User: I have a 63-residue minibinder aimed at a CXXX repeat peptide modification system protein from Clostridium. How does it sit?

Target, possibly one domain of the protein: MLGVLKVFKEKLGNLKLNEREEILMLLERKWALEELMDALDSQPYSDEEKKDLHIRIVADLEKNQVAYKKWMSDITEKYHWKIGDEARCKIDFNTSEIFIVQQSE

Starting design: MKKAKKKSIKELASYERAVKRYAEFNGIDEDPDEIDEDSPEFKKFRKKSRDYLDEIFEELVEE

Co-folded model of the target and the binder:
Amino acid sequence: MLGVLKVFKEKLGNLKLNEREEILMLLERKWALEELMDALDSQPYSDEEKKDLHIRIVADLEKNQVAYKKWMSDITEKYHWKIGDEARCKIDFNTSEIFIVQQSE
Amino acid sequence: MKKAKKKSIKELASYERAVKRYAEFNGIDEDPDEIDEDSPEFKKFRKKSRDYLDEIFEELVEE
Repeated sequence: MLGVLKVFKEKLGNLKLNEREEILMLLERKWALEELMDALDSQPYSDEEKKDLHIRIVADLEKNQVAYKKWMSDITEKYHWKIGDEARCKIDFNTSEIFIVQQSE
Repeated sequence: MKKAKKKSIKELASYERAVKRYAEFNGIDEDPDEIDEDSPEFKKFRKKSRDYLDEIFEELVEE
């Protein structure tokens, strides 16, 4: 069977409201910082202002990533979920469901 | 503004990023072409994202 891979989702469980809100805030902040970083060069700021803002954005993104890793570690320990590859971990924020997206063999 | 080449930060997010982020918000791993761009839900999501972006920018400037 040539090159056809099916993607399927394995539900791990549901996040509690506080857990969902915590990760959503981290995700929304990441999105905002990425947007600001990409838009910064086209803004009417001095080169010095752009340099300072870029440094602050990068630092904030690093803090955000640390918080994300801690959240992931805490949630997997709490629920004993096996999340080997975080990139395959998806959350439906409408339903609070968390699952792993996998390719079928 | 007749030409928007020096827009505010909140007007600069690309459509492609907005669609991808909305798909991510809905737990969608697939191509976002299935998203209804005219839906009230998508428009609300984009507005909230833009308002938050402005808030984050203010925080960065005040530091």

Advisor: Two binder helices lie against a mostly helical surface. The first offers Arg17 and Arg21 to the target's acidic Glu34, Glu35 and Asp38, and its far end meets the target's Phe93. The second lays hydrophobic side chains along the target's Ala32, Leu33 and Leu36. Every structure and binding effect here, however plausible, is computed rather than measured.

User: Binder Glu59, on the second helix, forms a salt bridge with target Arg29. Is E59V harmful or helpful?

Advisor: Very harmful, the predictions suggest. No reliable pose emerges. Valine cannot pair with arginine and favors helices less than glutamate does, so either loss could be responsible.

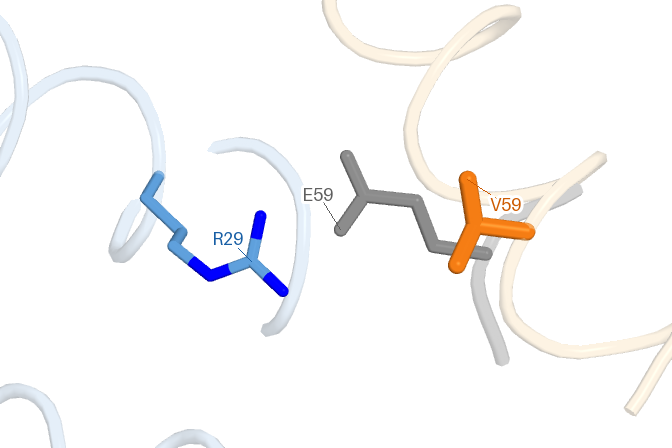
E59V beside target Arg29, with the old side chain gray, the new one orange and target residues blue. The close-ups each come from a single predicted structure, whose polar contacts are dashed; the description keeps to bonds found in a majority of the models.

User: On the binder's first helix, Lys6 has no lasting contact and Leu12 rests on target Ala39. Which direction does binding move with K6R plus L12I?

Advisor: Nowhere; predicted binding stays about flat. Binder Arg6 still finds no steady partner, and Ile12 still touches target Ala39. Both substitutions preserve the original chemistry, and neither is kept.

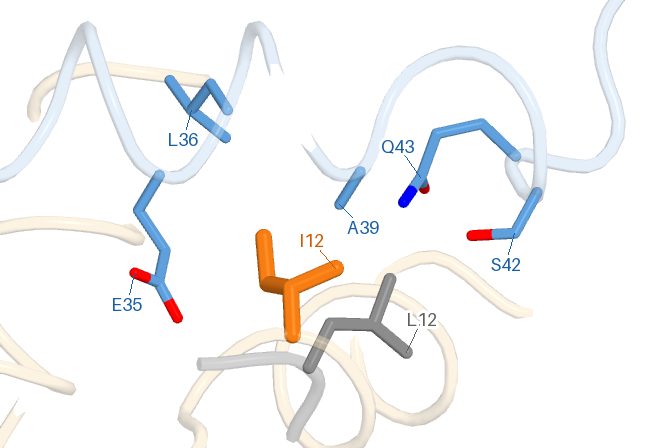
L12I near target Leu36, Ala39 and Gln43.

User: Binder Ile9, also on the first helix, leans on target Leu36 and Gln43. What does I9E do to the strength of the complex?

Advisor: It strengthens the modelled complex, making this variant the running best. The glutamate has no stable target contact. Further along, binder Arg17 gains a salt bridge to target Glu35, and binder Arg21 settles against that same residue while losing a hydrogen bond to the target's Trp31 backbone. The benefit may be indirect, through a better fit to the acidic patch.

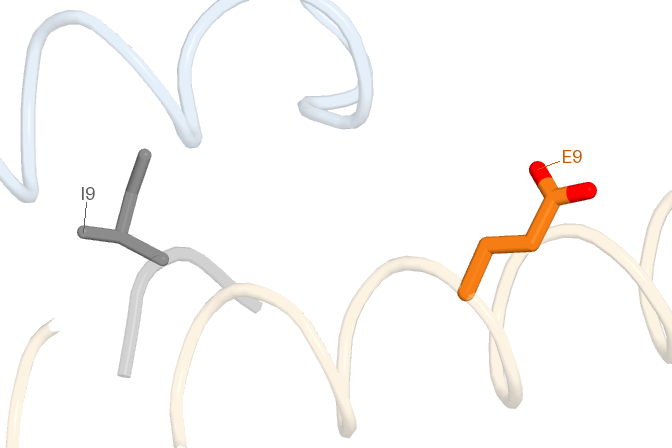
I9E, with the old binder overlaid on the new pose and no target residue close enough to draw.

User: Binder Phe45, on the second helix, lies against target Trp31. Briefly: F45Y and binding?

Advisor: It severely impairs predicted binding, leaving no dependable pose. Tyrosine adds only a hydroxyl, so perhaps this spot lacks the room or the hydrogen-bond partner that the group needs.

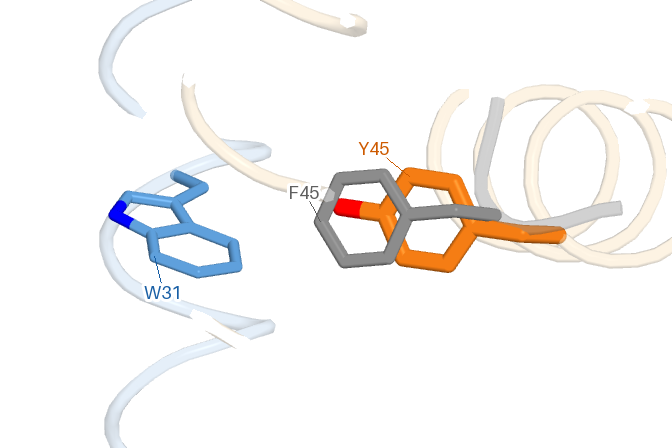
F45Y next to target Trp31.

User: Binder Arg21 touches target Trp31 and Glu35, and forms salt bridges with Glu34 and Glu35. Binder Phe25 contacts target Leu24 and Phe93, with a backbone hydrogen bond to the latter. Would ordering R21V with F25L give me a better binder than I have now?

Advisor: No, a much worse one is expected, and its placement is uncertain. The pair removes both a positive charge and an aromatic ring, so this variant cannot separate their effects.

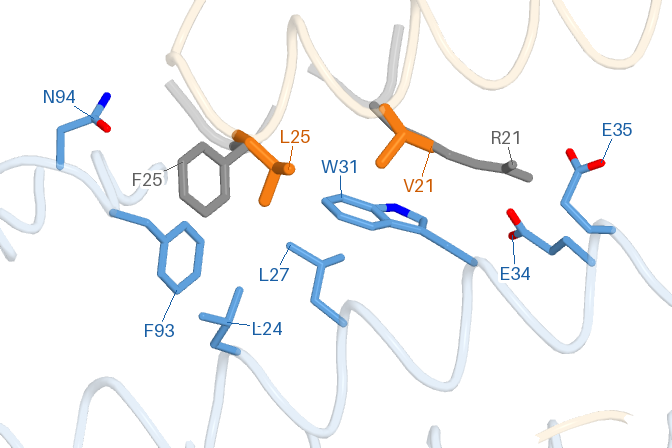
R21V and F25L, overlaid on the earlier pose near target Leu24, Trp31, Glu34, Glu35 and Phe93.

User: Take binder Arg21 alone, with those same contacts. Is R21M harmful or helpful?

Advisor: Very harmful, apparently, with no convincing pose predicted. Methionine retains a long, flexible chain but cannot form salt bridges. That suggests the charged tip matters beside the target's two glutamates, which fits the previous variant too.

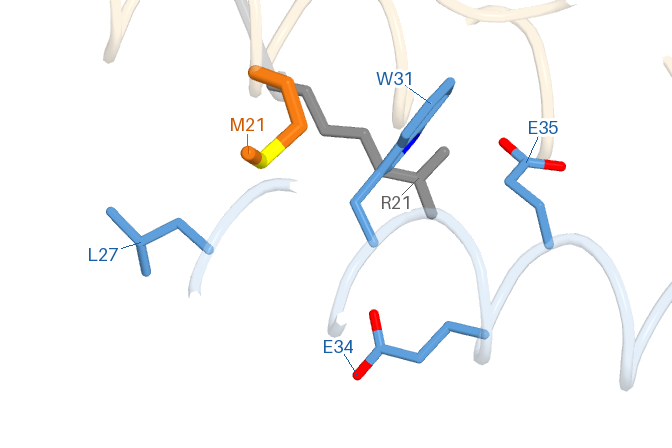
R21M near target Leu27, Trp31, Glu34 and Glu35.

User: Binder Ile56, on the second helix, sits against target Ala32 and Leu36. Which direction does binding move with I56V?

Advisor: Upward in the prediction, so I56V joins the running best. Valine keeps both contacts and also touches target Leu33, while binder Tyr52 gains a hydrogen bond to target Arg29. Losing one carbon may let the helices nestle more closely.

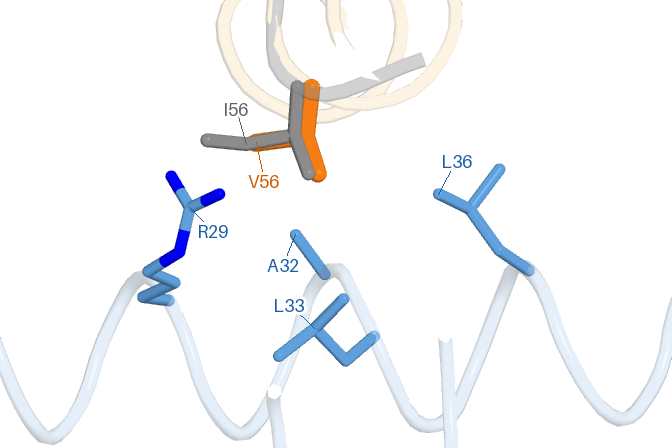
I56V among target Arg29, Ala32, Leu33 and Leu36.

User: Binder Phe25 ends the first helix against target Leu24 and Phe93. What does F25Y alone do to the strength of the complex?

Advisor: Nothing notable, as modelled, and the running best stands. Tyrosine preserves both contacts and the backbone bond to target Phe93. The ring seems to do the same job, with its hydroxyl tolerated.

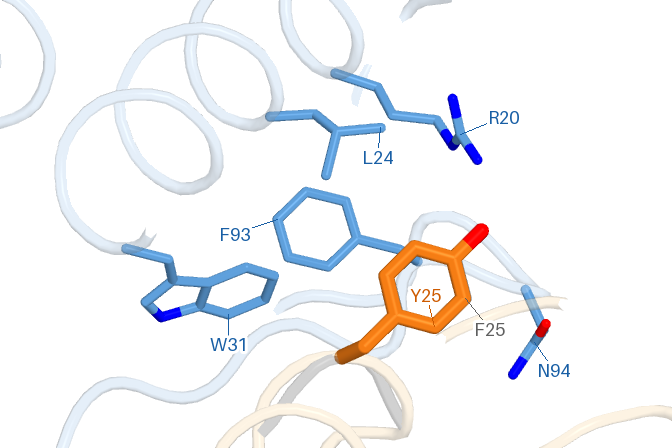
F25Y near target Arg20, Leu24 and Phe93.

User: Now pair that substitution with one at binder Glu63, the last residue, which only grazes target Arg56. Briefly: F25Y plus E63Q and binding?

Advisor: The pair improves predicted binding, and both are carried forward. Binder Gln63 rests against target Arg56, and binder Tyr25 now adds a hydrogen bond to target Arg20. Since F25Y alone is neutral, the gain seems to need E63Q, by itself or in combination. Simple charge attraction cannot explain it, because an acid disappears from beside an arginine.

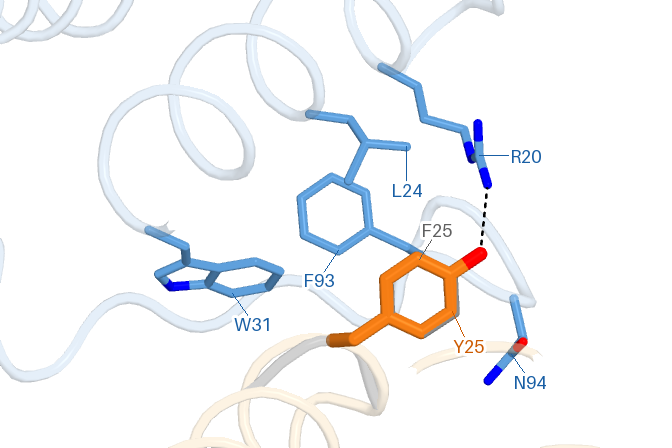
F25Y in this paired variant, with target Arg20, Leu24 and Phe93.

User: Binder Asp29, in the loop after the first helix, now lies against target Lys90 and forms a salt bridge with it. Would ordering D29M give me a better binder?

Advisor: No, the prediction is for a far worse one. Methionine hardly reaches target Lys90, and the pose shifts. Hydrogen bonds vanish between binder Glu24 and target Trp31, and between the backbones of binder Gly27 and target Ile91. A long hydrophobic side chain may unsettle this loop.

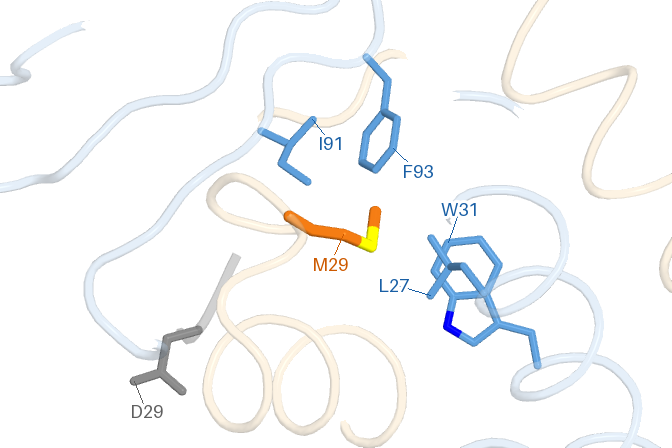
D29M, with the old binder overlaid on the new pose near target Trp31, Ile91 and Phe93.

User: Binder Lys2, at the start of the first helix, has no regular target partner. Is K2N harmful or helpful?

Advisor: Neither, according to the prediction. Asparagine also stays clear of the target, probably too far away to matter. The substitution is not retained.

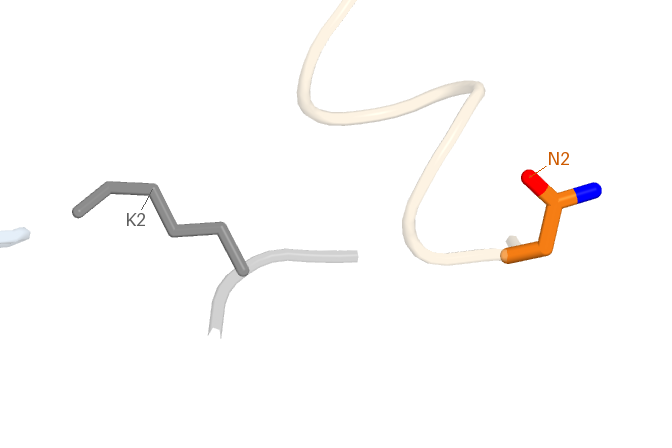
K2N, with the old binder overlaid on the new pose and no target residue within drawing range.

User: Binder Val56 now touches target Arg29, Ala32, Leu33 and Leu36. Which direction does binding move with V56L?

Advisor: Computed binding moves downward. Leucine keeps the three hydrophobic contacts but loses target Arg29. With valine outperforming both isoleucine and leucine, this site appears to prefer a compact side chain.

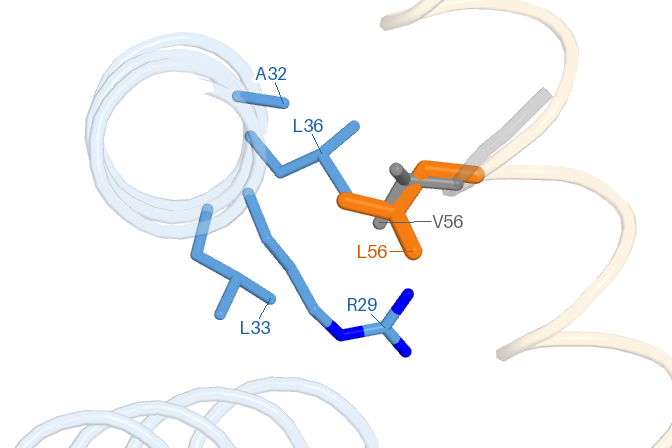
V56L among target Arg29, Ala32, Leu33 and Leu36.

User: Binder Asn26 hydrogen-bonds to target Asn94, and binder Asp29 pairs with target Lys90. What does N26Q with D29T do to the strength of the complex?

Advisor: Nothing notable is predicted, so neither is kept. Binder Gln26 merely brushes target Ile91, Asp92 and Asn94, and binder Thr29 scarcely meets target Lys90. Both original polar interactions look dispensable, although opposing effects could be cancelling.

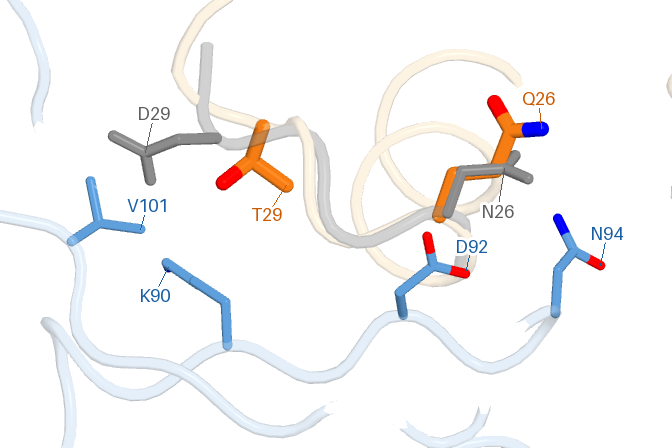
N26Q and D29T near target Lys90, Asp92, Asn94 and Val101.

User: Binder Tyr52, on the second helix, covers target Glu28, Arg29 and Ala32 and hydrogen-bonds to that arginine. Briefly: Y52L and binding?

Advisor: It impairs modelled binding. Leucine reaches target Glu28 and Ala32 but lets go of Arg29. The hydrogen bonds from binder Glu24 and Gly27 also disappear, as does binder Asp29's packing against target Lys90. Tyrosine's broad ring and hydroxyl probably help steady the wider interface.

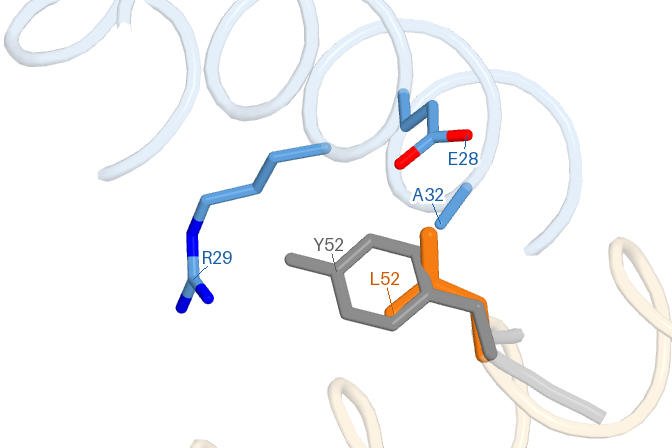
Y52L beside target Glu28, Arg29 and Ala32.

User: Back to binder Asp29 and its salt bridge with target Lys90. Would ordering D29N give me a better binder than I have now?

Advisor: No, an equivalent one is expected, and the aspartate stays. Asparagine leaves target Lys90 and touches target Phe99 instead. Taken with threonine and methionine, this suggests the loop needs a small polar residue more than a negative charge.

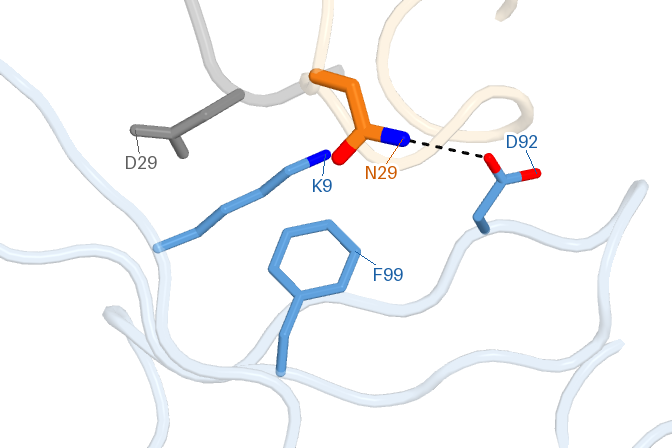
D29N, with the old binder overlaid on the new pose near target Lys9, Asp92 and Phe99.

User: Binder Tyr25 contacts target Leu24 and Phe93, and hydrogen-bonds to target Arg20 and the Phe93 backbone. Is Y25H harmful or helpful?

Advisor: Harmful, in the prediction. Histidine holds on to target Phe93 but loses Arg20 and Leu24. Binder Arg21 also abandons target Glu34 and Glu35 for Glu28. New contacts, from binder Ser14 to target Glu35 and binder Ser49 to target Trp31, evidently do not compensate. Phenylalanine and tyrosine perform alike here, so histidine's smaller, more polar ring is the likely problem.

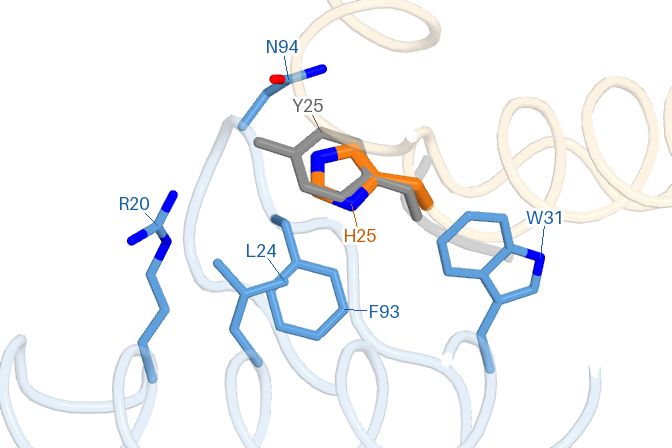
Y25H near target Arg20, Leu24 and Phe93.

User: Binder Asn26 bonds to target Asn94, binder Ile28 in the loop has no steady partner, and binder Phe57 on the second helix touches target Leu36 and Tyr45. Which direction does binding move with N26L, I28P and F57L together?

Advisor: Upward, as computed, and all three enter the running best. Binder Pro28 tucks against target Lys90 and Phe99, binder Leu26 only skims target Ile91, Asp92 and Asn94, and binder Leu57 retains just target Leu36. Binder Asp29 switches from target Lys90 to Lys9, and binder Ser14 bonds to target Glu35, while the hydrogen bonds from binder Glu24 to target Trp31 and binder Gly27 to target Ile91 are lost. Proline may stiffen the loop in a useful shape, but no single substitution can be credited.

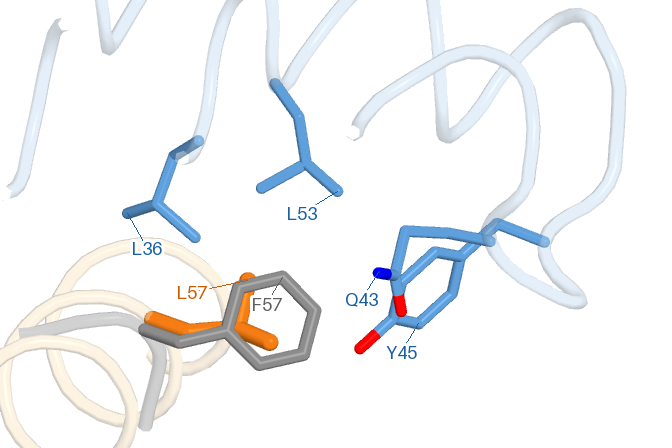
F57L near target Leu36, Gln43, Tyr45 and Leu53.

User: Which design is best overall?

Advisor: That last variant, carrying I9E, F25Y, N26L, I28P, I56V, F57L and E63Q. Its modelled interface is confident, and its predicted binding is far better than the starting design's.

Final design: MKKAKKKSEKELASYERAVKRYAEYLGPDEDPDEIDEDSPEFKKFRKKSRDYLDEVLEELVEQ

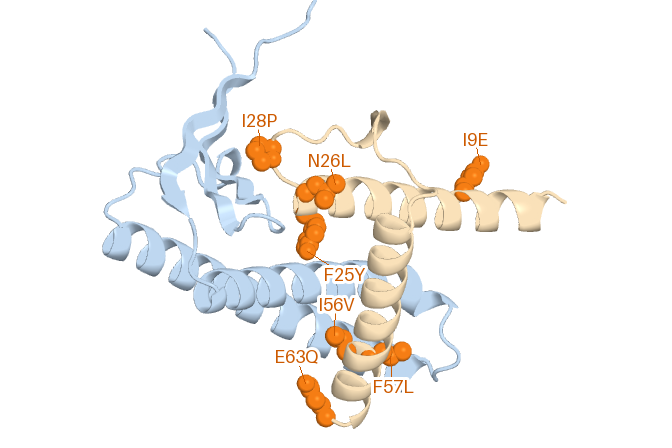
The final complex, with the target pale blue, the binder pale orange and side chains changed from the start as orange spheres.

User: So what does this target want from a binder?

Advisor: The predictions favor arginines at binder positions 17 and 21, facing the target's Glu34, Glu35 and Asp38, with the direct evidence at 21. They favor phenylalanine at binder position 45 against target Trp31, and phenylalanine or tyrosine at 25 against target Leu24 and Phe93. Around target Arg29 and Ala32, the binder does best with Tyr52, Glu59 and a compact Val56. Its loop accepts small polar residues at 29, and proline at 28 belongs to the best combination.

In the binder, the predictions argue against hydrophobic replacements for Arg21, Asp29 or Glu59, a hydroxyl at 45, histidine at 25, and leucine at 52 or 56.